A protein surface that mixes oily side chains, acidic groups and exposed backbone poses a chemical problem: a binder must cover the oily parts without stranding polar groups away from water. The target here, a response regulator transcription factor from Chitinophaga, offers such a surface to a 125-residue nanobody. All structures and effects on binding below are a prediction model's presumably reasonable estimates, not measurements.

Target sequence: MKRILVIEDDLLMIHVVELIIQKEGHHADLAYNGKEAAMLLGTYDYDLVIADLKLPFPYLDDLSAQLRNQRARRPMPVILVLPAYFVMDSISSWFGMEAEEIIIRPFSPVELTSKIQALLN

Starting nanobody: QVQLVESGGGSVQAGGSLRLSCAASGYSLSDLSIGWFRQAPGKEREGVAALLPKYGLTYYADSVKGRFTVSLDNAKNTVYLQMNSLKPEDTALYYCAATKRRLVGSLKPEDYDYWGQGTQVTVSA

A model of the two together, with the target as the first chain:
């Protein structure tokens, strides 16, 4: 059983992702914004982070710094979820972040499950 | 080993255009994180544009946004930087850089492992 952080502000999508994680036999902590994500990252160690980049810009700076700090201590793969039209400079706090996987919206449950399985082996 | 060779630099009047090329060998550019950088005399090397071709992602520094465009020709294993509406402050030595790491739009030179020798761009008032 692994511990996974899901960062997503869409109430339906976050629970769809939670169900996918639970079906794979893992525990999901849910963060609806960057502030909650930063608090959880300060409290728990995670085996995987799934982050959706449509989060408000000010919270991305804090979140990015905490993700980098955790990745410096131990392996913590990151899946970044980006919109198809997303070539925006508004995600500057993610610049230089190494991601183990990137998923472009829209994505299927099968695609997400496959990425989770590959990263948590 | 990834090898990068820039070309297409030169002198142009303000308001003009230039197209830089970065030809790669030893690895497919479509599988790399790619950046364009520049260094003006007496200044630090700064990021201009970043490209993550596998995902169709592009990013630009604020100073060039709307004027510069990146593109990739997979058949020629070459990335291009189209520079329009050039200004004297765009005068610099321009570099193409790459890394095998999957980076999200990095404009930081320290994130890149492979570098070309650079091509000079000079914009006259």
């Amino acid at each position: 059983m692994k511990r996974i952080l899901v960062i997503e502000d869409d109430l339906l999508m976050i629970h769809v992702v939670e169900l996918i994680i639970q079906k794979e036999g893992h525990h999901a902590d849910l963060a609806y914004n960057g502030k909650e994500a930063a608090m959880l990252l300060g409290t728990y160690d995670y085996d995987l982070v799934i982050a959706d980049l449509k989060l408000p810009f000010p919270y991305l700076d804090d979140l990015s710094a905490q993700l980098r700090n955790q990745r410096a201590r131990r392996p913590m793969p990151v899946i970044l979820v980006l919109p198809a039209y997303f070539v925006m400079d508004s995600i500057s706090s993610w610049f230089g972040m190494e991601a183990e996987e990137i998923i472009i919206r829209p994505f299927s449950p099968v695609e997400l499950t496959s990425k989770i399985q590959a990263l948590l082996n | 080993q990834v090898q990068l060779v820039e070309s297409g630099g030169g002198s142009v009047q303000a308001g003009g255009s230039l197209r830089l090329s970065c030809a790669a060998s030893g690895y497919s550019l479509s599988d790399l994180s790619i950046g364009w950088f520049r260094q003006a005399p007496g200044k630090e090397r700064e990021g201009v544009a970043a490209l993550l071709p596998k995902y169709g992602l592009t990013y630009y520094a604020d100073s060039v946004k709307g004027r510069f465009t990146v593109s990739l020709d997979n058949a020629k294993n070459t990335v291009y930087l189209q520079m329009n509406s050039l200004k004297p402050e765009d005068t610099a030595l321009y570099y193409c850089a790459a890394t095998k790491r999957r980076l999200v739009g990095s404009l930081k030179p320290e994130d890149y492992d492979y570098w070309g020798q650079g091509t000079q761009v000079t914009v006259s008032a």

Residues are numbered sequentially along each chain, not by an antibody scheme. At the start, the binder's CDR2 loop lays Y55, L57 and Y59 against hydrophobic target side chains, while its CDR3 loop follows the target's loop from G96 to E100.

The complex bearing L52→F + L103→Y + L107→M is likely looser than the starting one. Originally, binder L103 rests on target E98, binder L52 grazes target I102, and binder L107 makes no lasting contact. The variant cannot be placed reliably, so crowding by the new rings is only a possibility. The starting design stays.

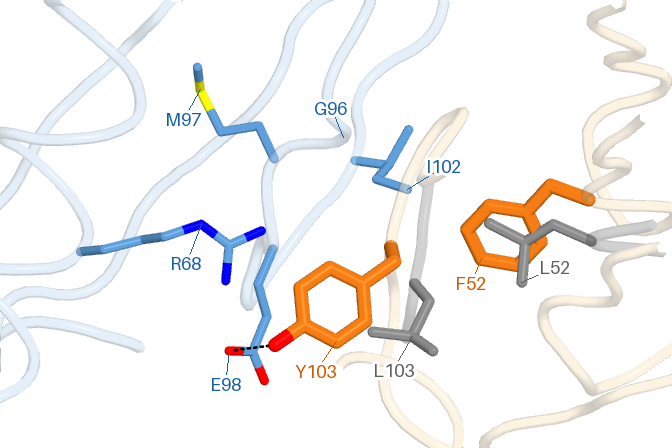
Binder L103→Y and L52→F, with old side chains in gray, new ones in orange, and target R68, G96, M97, E98 and I102 in blue. Here and below, any dashes link polar atoms that lie close in one sampled model; the description keeps to bonds found in a majority of the models.

The predicted grip of the R102→K + V104→I variant tightens greatly. Binder K102 keeps the backbone hydrogen bond to target A99 and the packing on target I102, but gives up arginine's hydrogen bond to target E100 and salt bridge to E101. Binder I104 trades target L80 and the backbone bond to M97 for packing on target F95 and I102. Better hydrophobic fit may outweigh the lost polar bonds, although neither swap is tested alone. Both are carried forward.

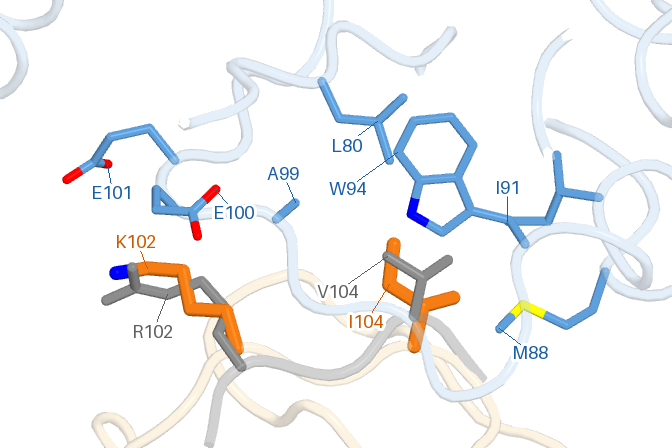
Binder V104→I and R102→K beside target L80, M88, I91, W94 and A99 to E101.

The model suggests that I104→P + S106→R leaves affinity far lower than in the best design so far. Binder I104 hydrogen-bonds through its backbone to target G96, which binder S106 only brushes. No dependable pose emerges, but proline lacks an amide hydrogen and restricts the backbone, so it could disrupt this pairing. Like every losing variant, this one is discarded.

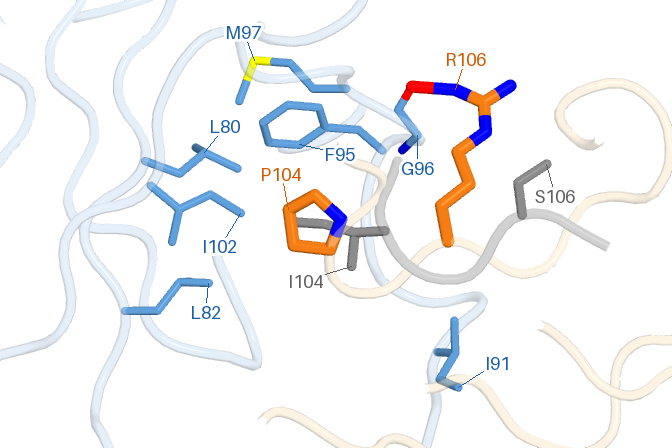
Binder I104→P and S106→R with target I91, F95, G96, M97 and I102.

All told, the Y59→W + G105→R + S106→D variant is expected to bind far more weakly. Beforehand, binder Y59 covers target M88 and F95, with binder G105 just reaching both. All three swaps add bulk, perhaps more than fits, though the new arrangement is too uncertain to tell.

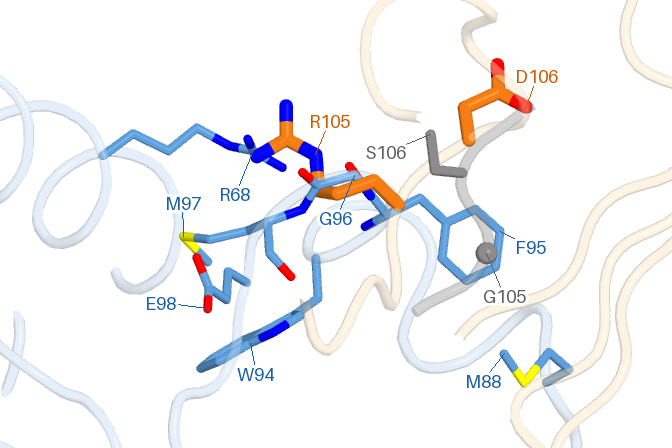
Binder G105→R and S106→D, laid onto the earlier design's pose, near target R68, M88 and W94 to E98.

Carrying L57→F + G105→H, the modelled complex appears much less stable than the best design so far. The swaps replace a leucine that leans on target F86 and a glycine lying close to target M88, F95 and G96. A ring may be hard to accommodate where there was no side chain, but the model settles on no pose that could confirm this.

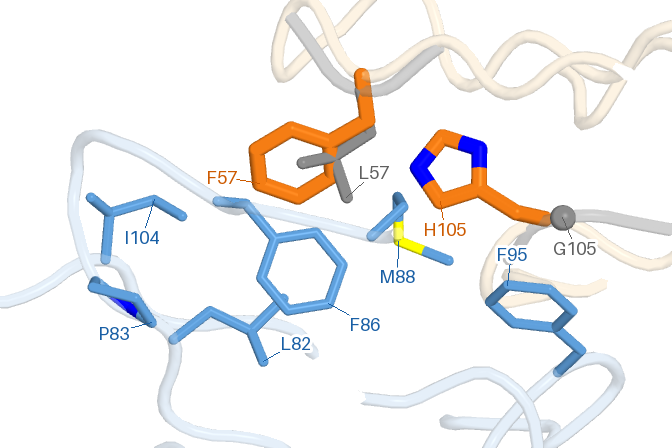
Binder G105→H and L57→F among target L82, F86, M88 and F95.

The complex bearing Y55→N + L57→Y + I104→L is likely far looser than with the best design so far. Each replaced residue makes hydrophobic contact: binder Y55 with target I102 and I104, binder L57 with target F86, and binder I104 with target F95 and I102. Reshaping so much packing at once may be why no clear binding mode remains.

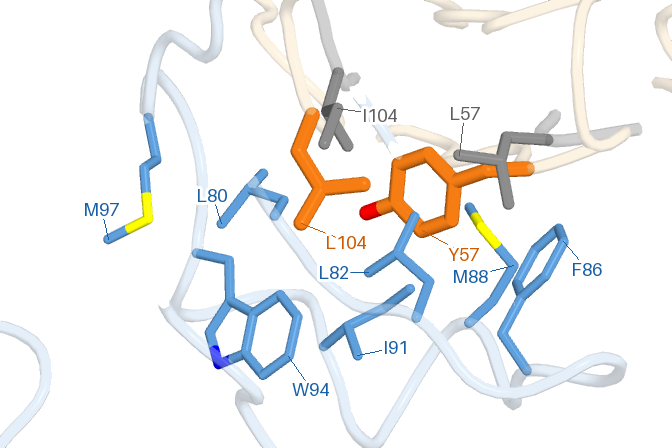
Binder I104→L and L57→Y with target L80, L82, F86, M88, I91 and W94.

The computed grip of the R101→F + G105→A variant loosens sharply. Binder R101 lies against target E98, an acidic neighbor that should suit arginine better than phenylalanine. Alanine also adds a methyl group near target F95. Without a trustworthy pose, either swap could be responsible.

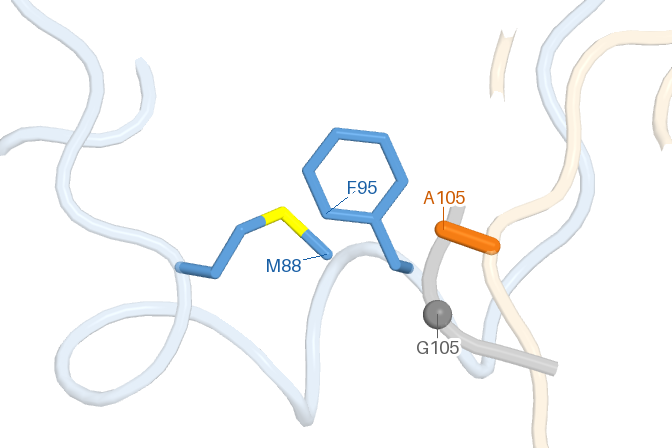
Binder G105→A next to target M88 and F95.

The model suggests that Y55→H + I104→L + D111→L leaves affinity much lower than before. Histidine offers target I102 and I104 a smaller, more polar ring, leucine moves the branch point of the side chain facing target F95, and the binder loses a charge near target G96. The variant's own contacts cannot be established.

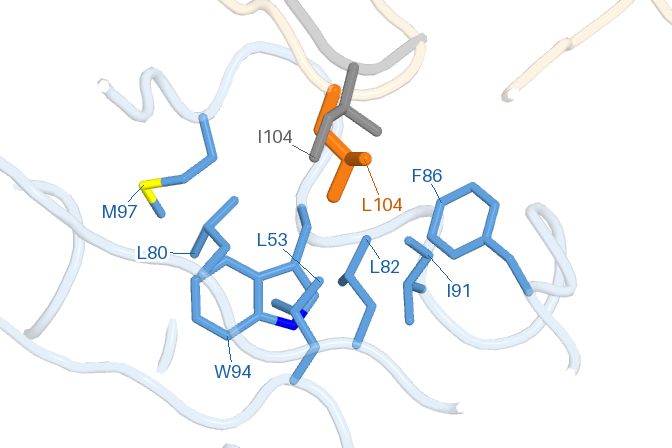
Binder I104→L among target L80, L82, F86, I91, W94 and M97.

All told, the L52→V + T58→S variant is predicted to bind far more weakly. Binder position 52 loses its faint contact with target I102, while position 58 still skims target M88. Farther off, binder I104 loses its bond to target G96 and its packing on target I102. Binder R101 and K102 gain salt bridges to target E98 and E101, respectively, which apparently cannot compensate.

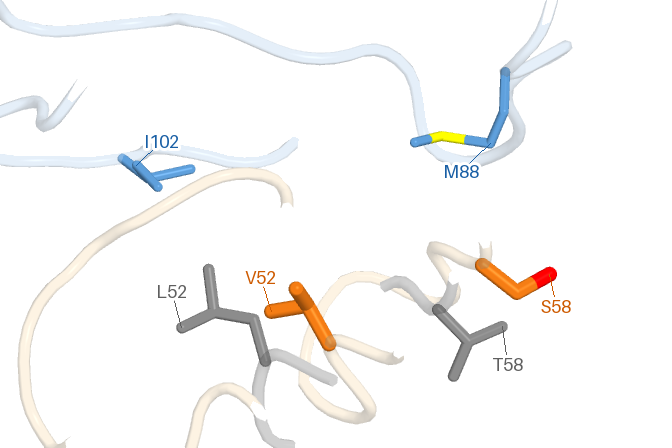
Binder T58→S and L52→V beside target M88 and I102.

Carrying Y59→T + K102→N + G105→A, the complex appears less stable in the model. Binder N102 adds hydrogen bonds to the target backbone at A99 and E100, and binder A105 meets target F95. However, binder position 59 lets go of target M88 and F95, and position 102 leaves target I102. The lost packing may matter more than the gains.

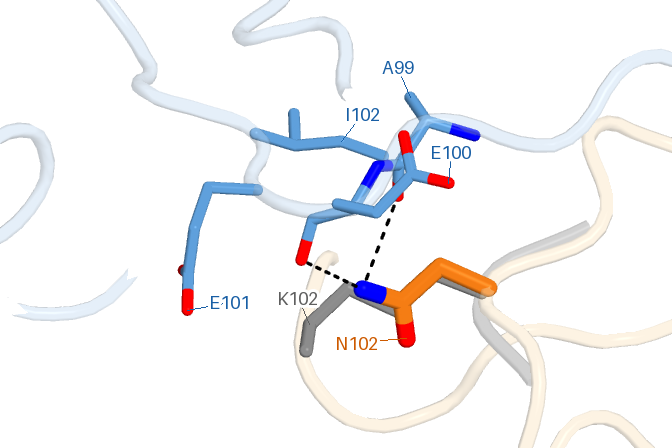
Binder K102→N alongside target A99, E100, E101 and I102.

The complex bearing S28→T + L103→I + K108→G is likely tighter than with the best design so far. Binder I103 keeps leucine's contact with target E98 and also reaches target G96, while binder positions 28 and 108 make no stable contact before or after. Isoleucine's branch near the backbone may fit this loop better, though indirect effects of the other swaps are possible. All three are kept.

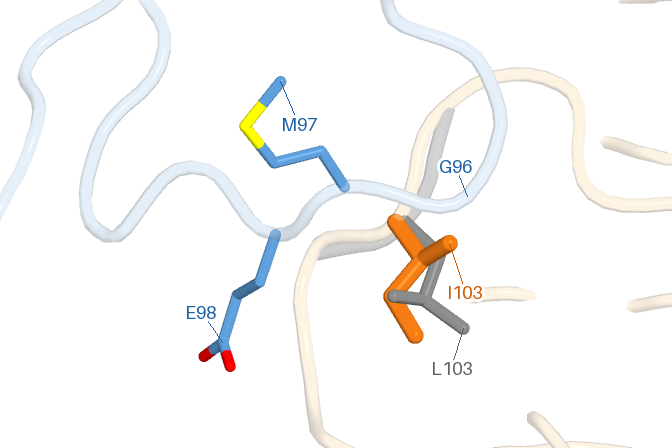
Binder L103→I against target G96, M97 and E98.

The predicted grip of the Y55→T + S106→R variant loosens greatly. Threonine is probably too short to replace the tyrosine ring on target I102 and I104, and arginine brings bulk and charge close to target G96. Both explanations are tentative because the variant has no well-defined position on the target.

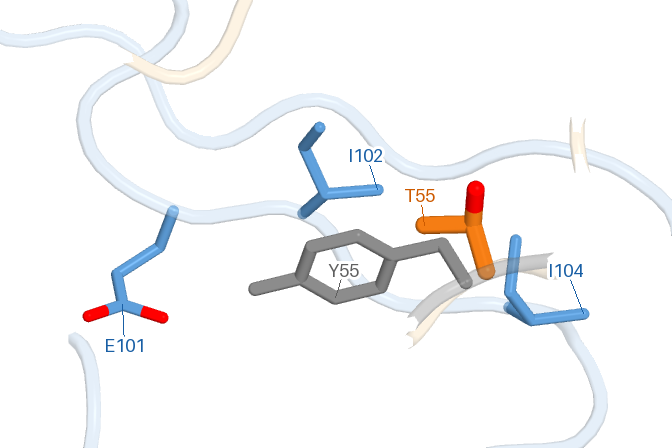
Binder Y55→T, laid onto the earlier design's pose, with target E101, I102 and I104.

The model suggests that Y55→D + Y59→R leaves affinity lower than before. Binder D55 retains target I102 but loses target I104, and its charge seems ill suited to that oily patch. Binder R59 still lies on target M88 and F95, without the hydrogen bond that tyrosine now makes to target D89. Binder I104 also shifts from target I91, F95 and I102 toward M97 and A99.

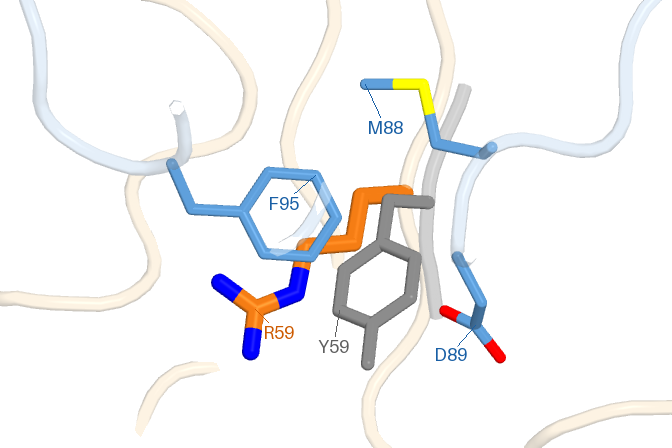
Binder Y59→R with target M88, D89 and F95.

All told, the Y59→S + S106→A + D111→L variant is expected to bind much more weakly. Binder S59 scarcely reaches target M88 and F95 and makes no bond to D89. Binder A106 drifts from target G96, and binder I104 leaves target F95 for L80 and M97. Uncovering target F95 plausibly contributes to the loss.

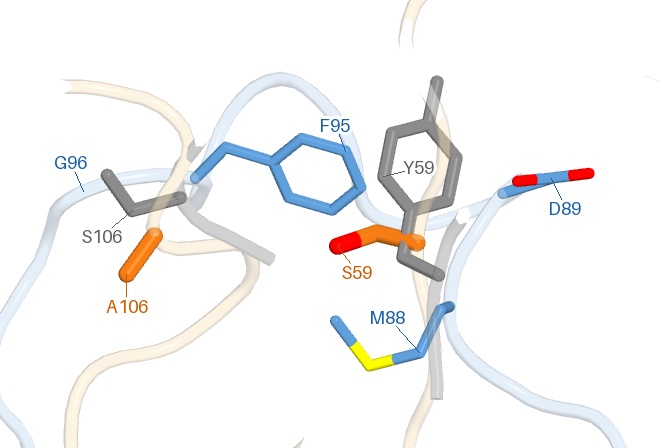
Binder Y59→S and S106→A near target M88, D89, F95 and G96.

Carrying K102→R + I103→L + I104→V, the modelled complex appears far less stable. These swaps restore the starting residues, and with them the salt bridge to target E101. Yet binder positions 102 and 104 both lose target I102, and position 103 loses target G96. The reversal supports the value of the three CDR3 residues as a set, without ranking them.

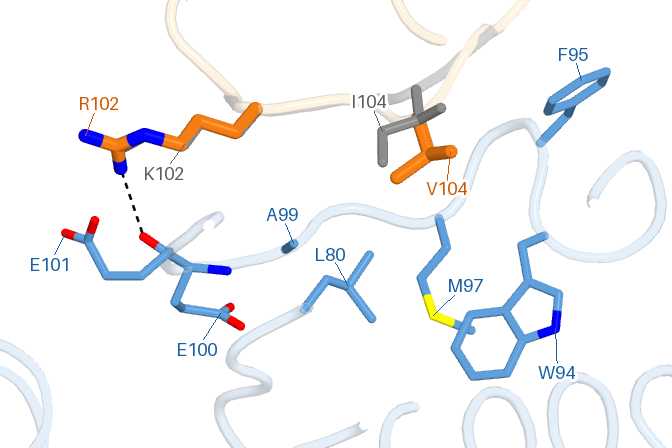
Binder I104→V and K102→R with target W94, F95, M97 and A99 to E101.

The complex bearing Y59→F + S106→G is likely much looser than with the best design so far. Binder F59 still covers target M88 and F95 but has no hydroxyl for target D89. Binder G106 loses touch with target G96, and binder I104 moves from target I91 and I102 to L80 and W94. A more flexible CDR3 could explain this as readily as the missing hydrogen bond.

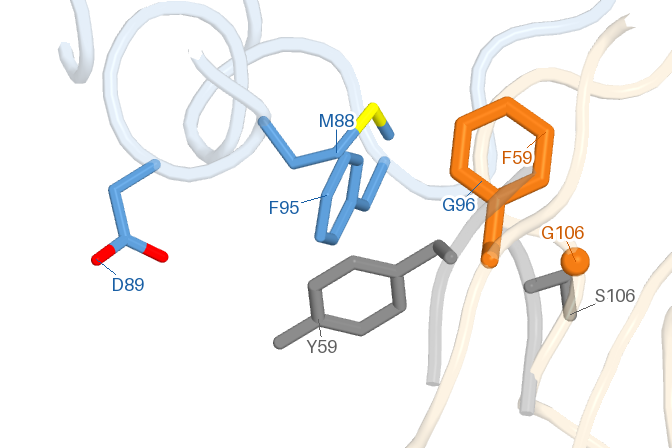
Binder Y59→F and S106→G beside target M88, D89, F95 and G96.

The computed grip of the L52→F + G108→K variant loosens sharply. Local contacts do not explain it: binder position 52 still grazes target I102, and position 108 remains unengaged. The effect may be indirect, since binder I104 comes off target I91 and F95, even as binder R101 gains a salt bridge to target E98.

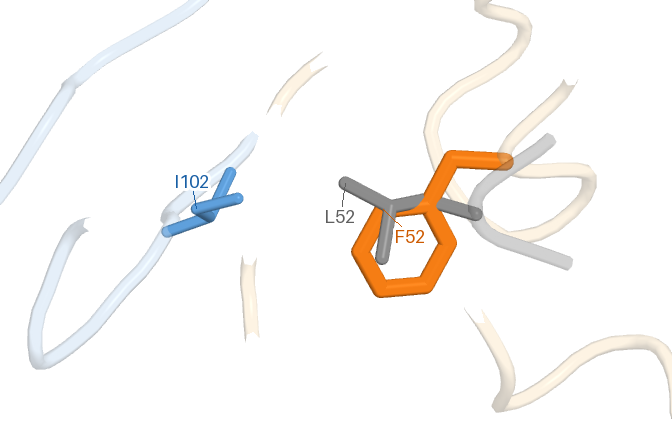
Binder L52→F next to target I102.

The model suggests that L57→M + Y59→R leaves affinity higher than before. Binder M57 keeps target F86 and extends to target M88 and I102, as suits a long, flexible, nonpolar chain. Binder R59 holds target F95 but releases M88 and D89. Binder I104 gains a backbone bond to target M97 while losing its packing on target I91, F95 and I102, so neither that packing nor the bond to D89 seems indispensable. Because Y59→R fares worse when paired with Y55→D, its value may depend on methionine taking over target M88. Both swaps are kept.

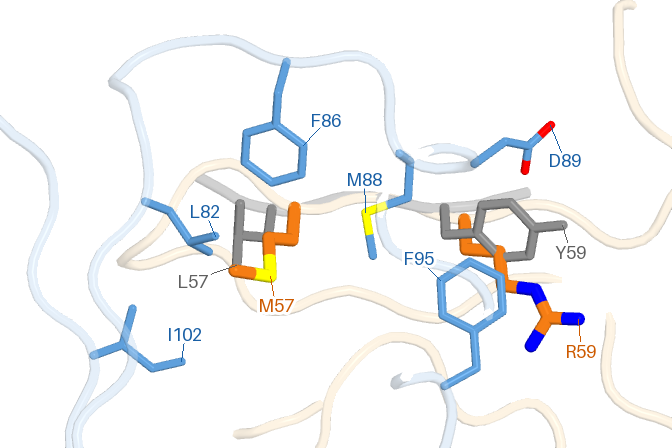
Binder L57→M and Y59→R with target L82, F86, M88, D89, F95 and I102.

The best design overall carries S28→T + L57→M + Y59→R + R102→K + L103→I + V104→I + K108→G. Its interface is modelled with confidence, and it is predicted to bind far better than the starting nanobody.

Final sequence: QVQLVESGGGSVQAGGSLRLSCAASGYTLSDLSIGWFRQAPGKEREGVAALLPKYGMTRYADSVKGRFTVSLDNAKNTVYLQMNSLKPEDTALYYCAATKRKIIGSLGPEDYDYWGQGTQVTVSA

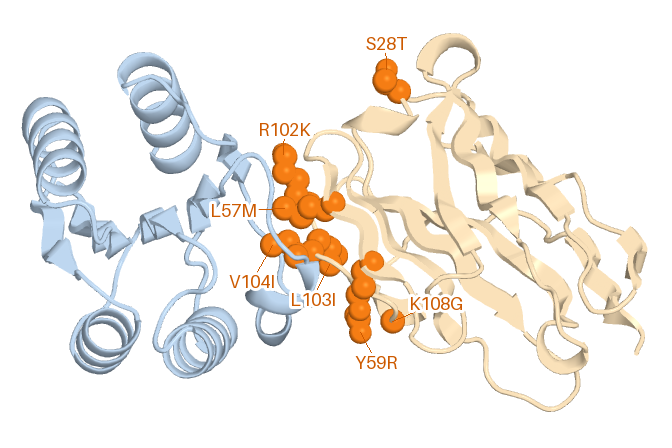
The whole final complex, with the target in pale blue, the binder in pale orange, and side chains that differ from the start as orange spheres.

Against this target, the predictions favor hydrophobic coverage combined with backbone pairing. In the binder's CDR2, they favor tyrosine at 55 over target I102 and I104, a flexible nonpolar chain at 57 spanning target F86, M88 and I102, and a side chain at 59 long enough to reach target F95, either tyrosine or, alongside M57, arginine. In CDR3, they favor arginine at 101 and isoleucine at 103 against target E98, lysine at 102 over target I102 with its backbone paired to A99, and isoleucine at 104 with its backbone paired to target G96 and M97.

The predictions disfavor variants that shrink binder positions 55 or 59, put proline or leucine at 104, or replace L52, G105 or S106, however light those last contacts look. Since the swaps always come in groups, these are patterns and not isolated effects. Added salt bridges to the target's glutamates appear in variants predicted to bind more weakly, so charge pairing seems a poor substitute for a close fit.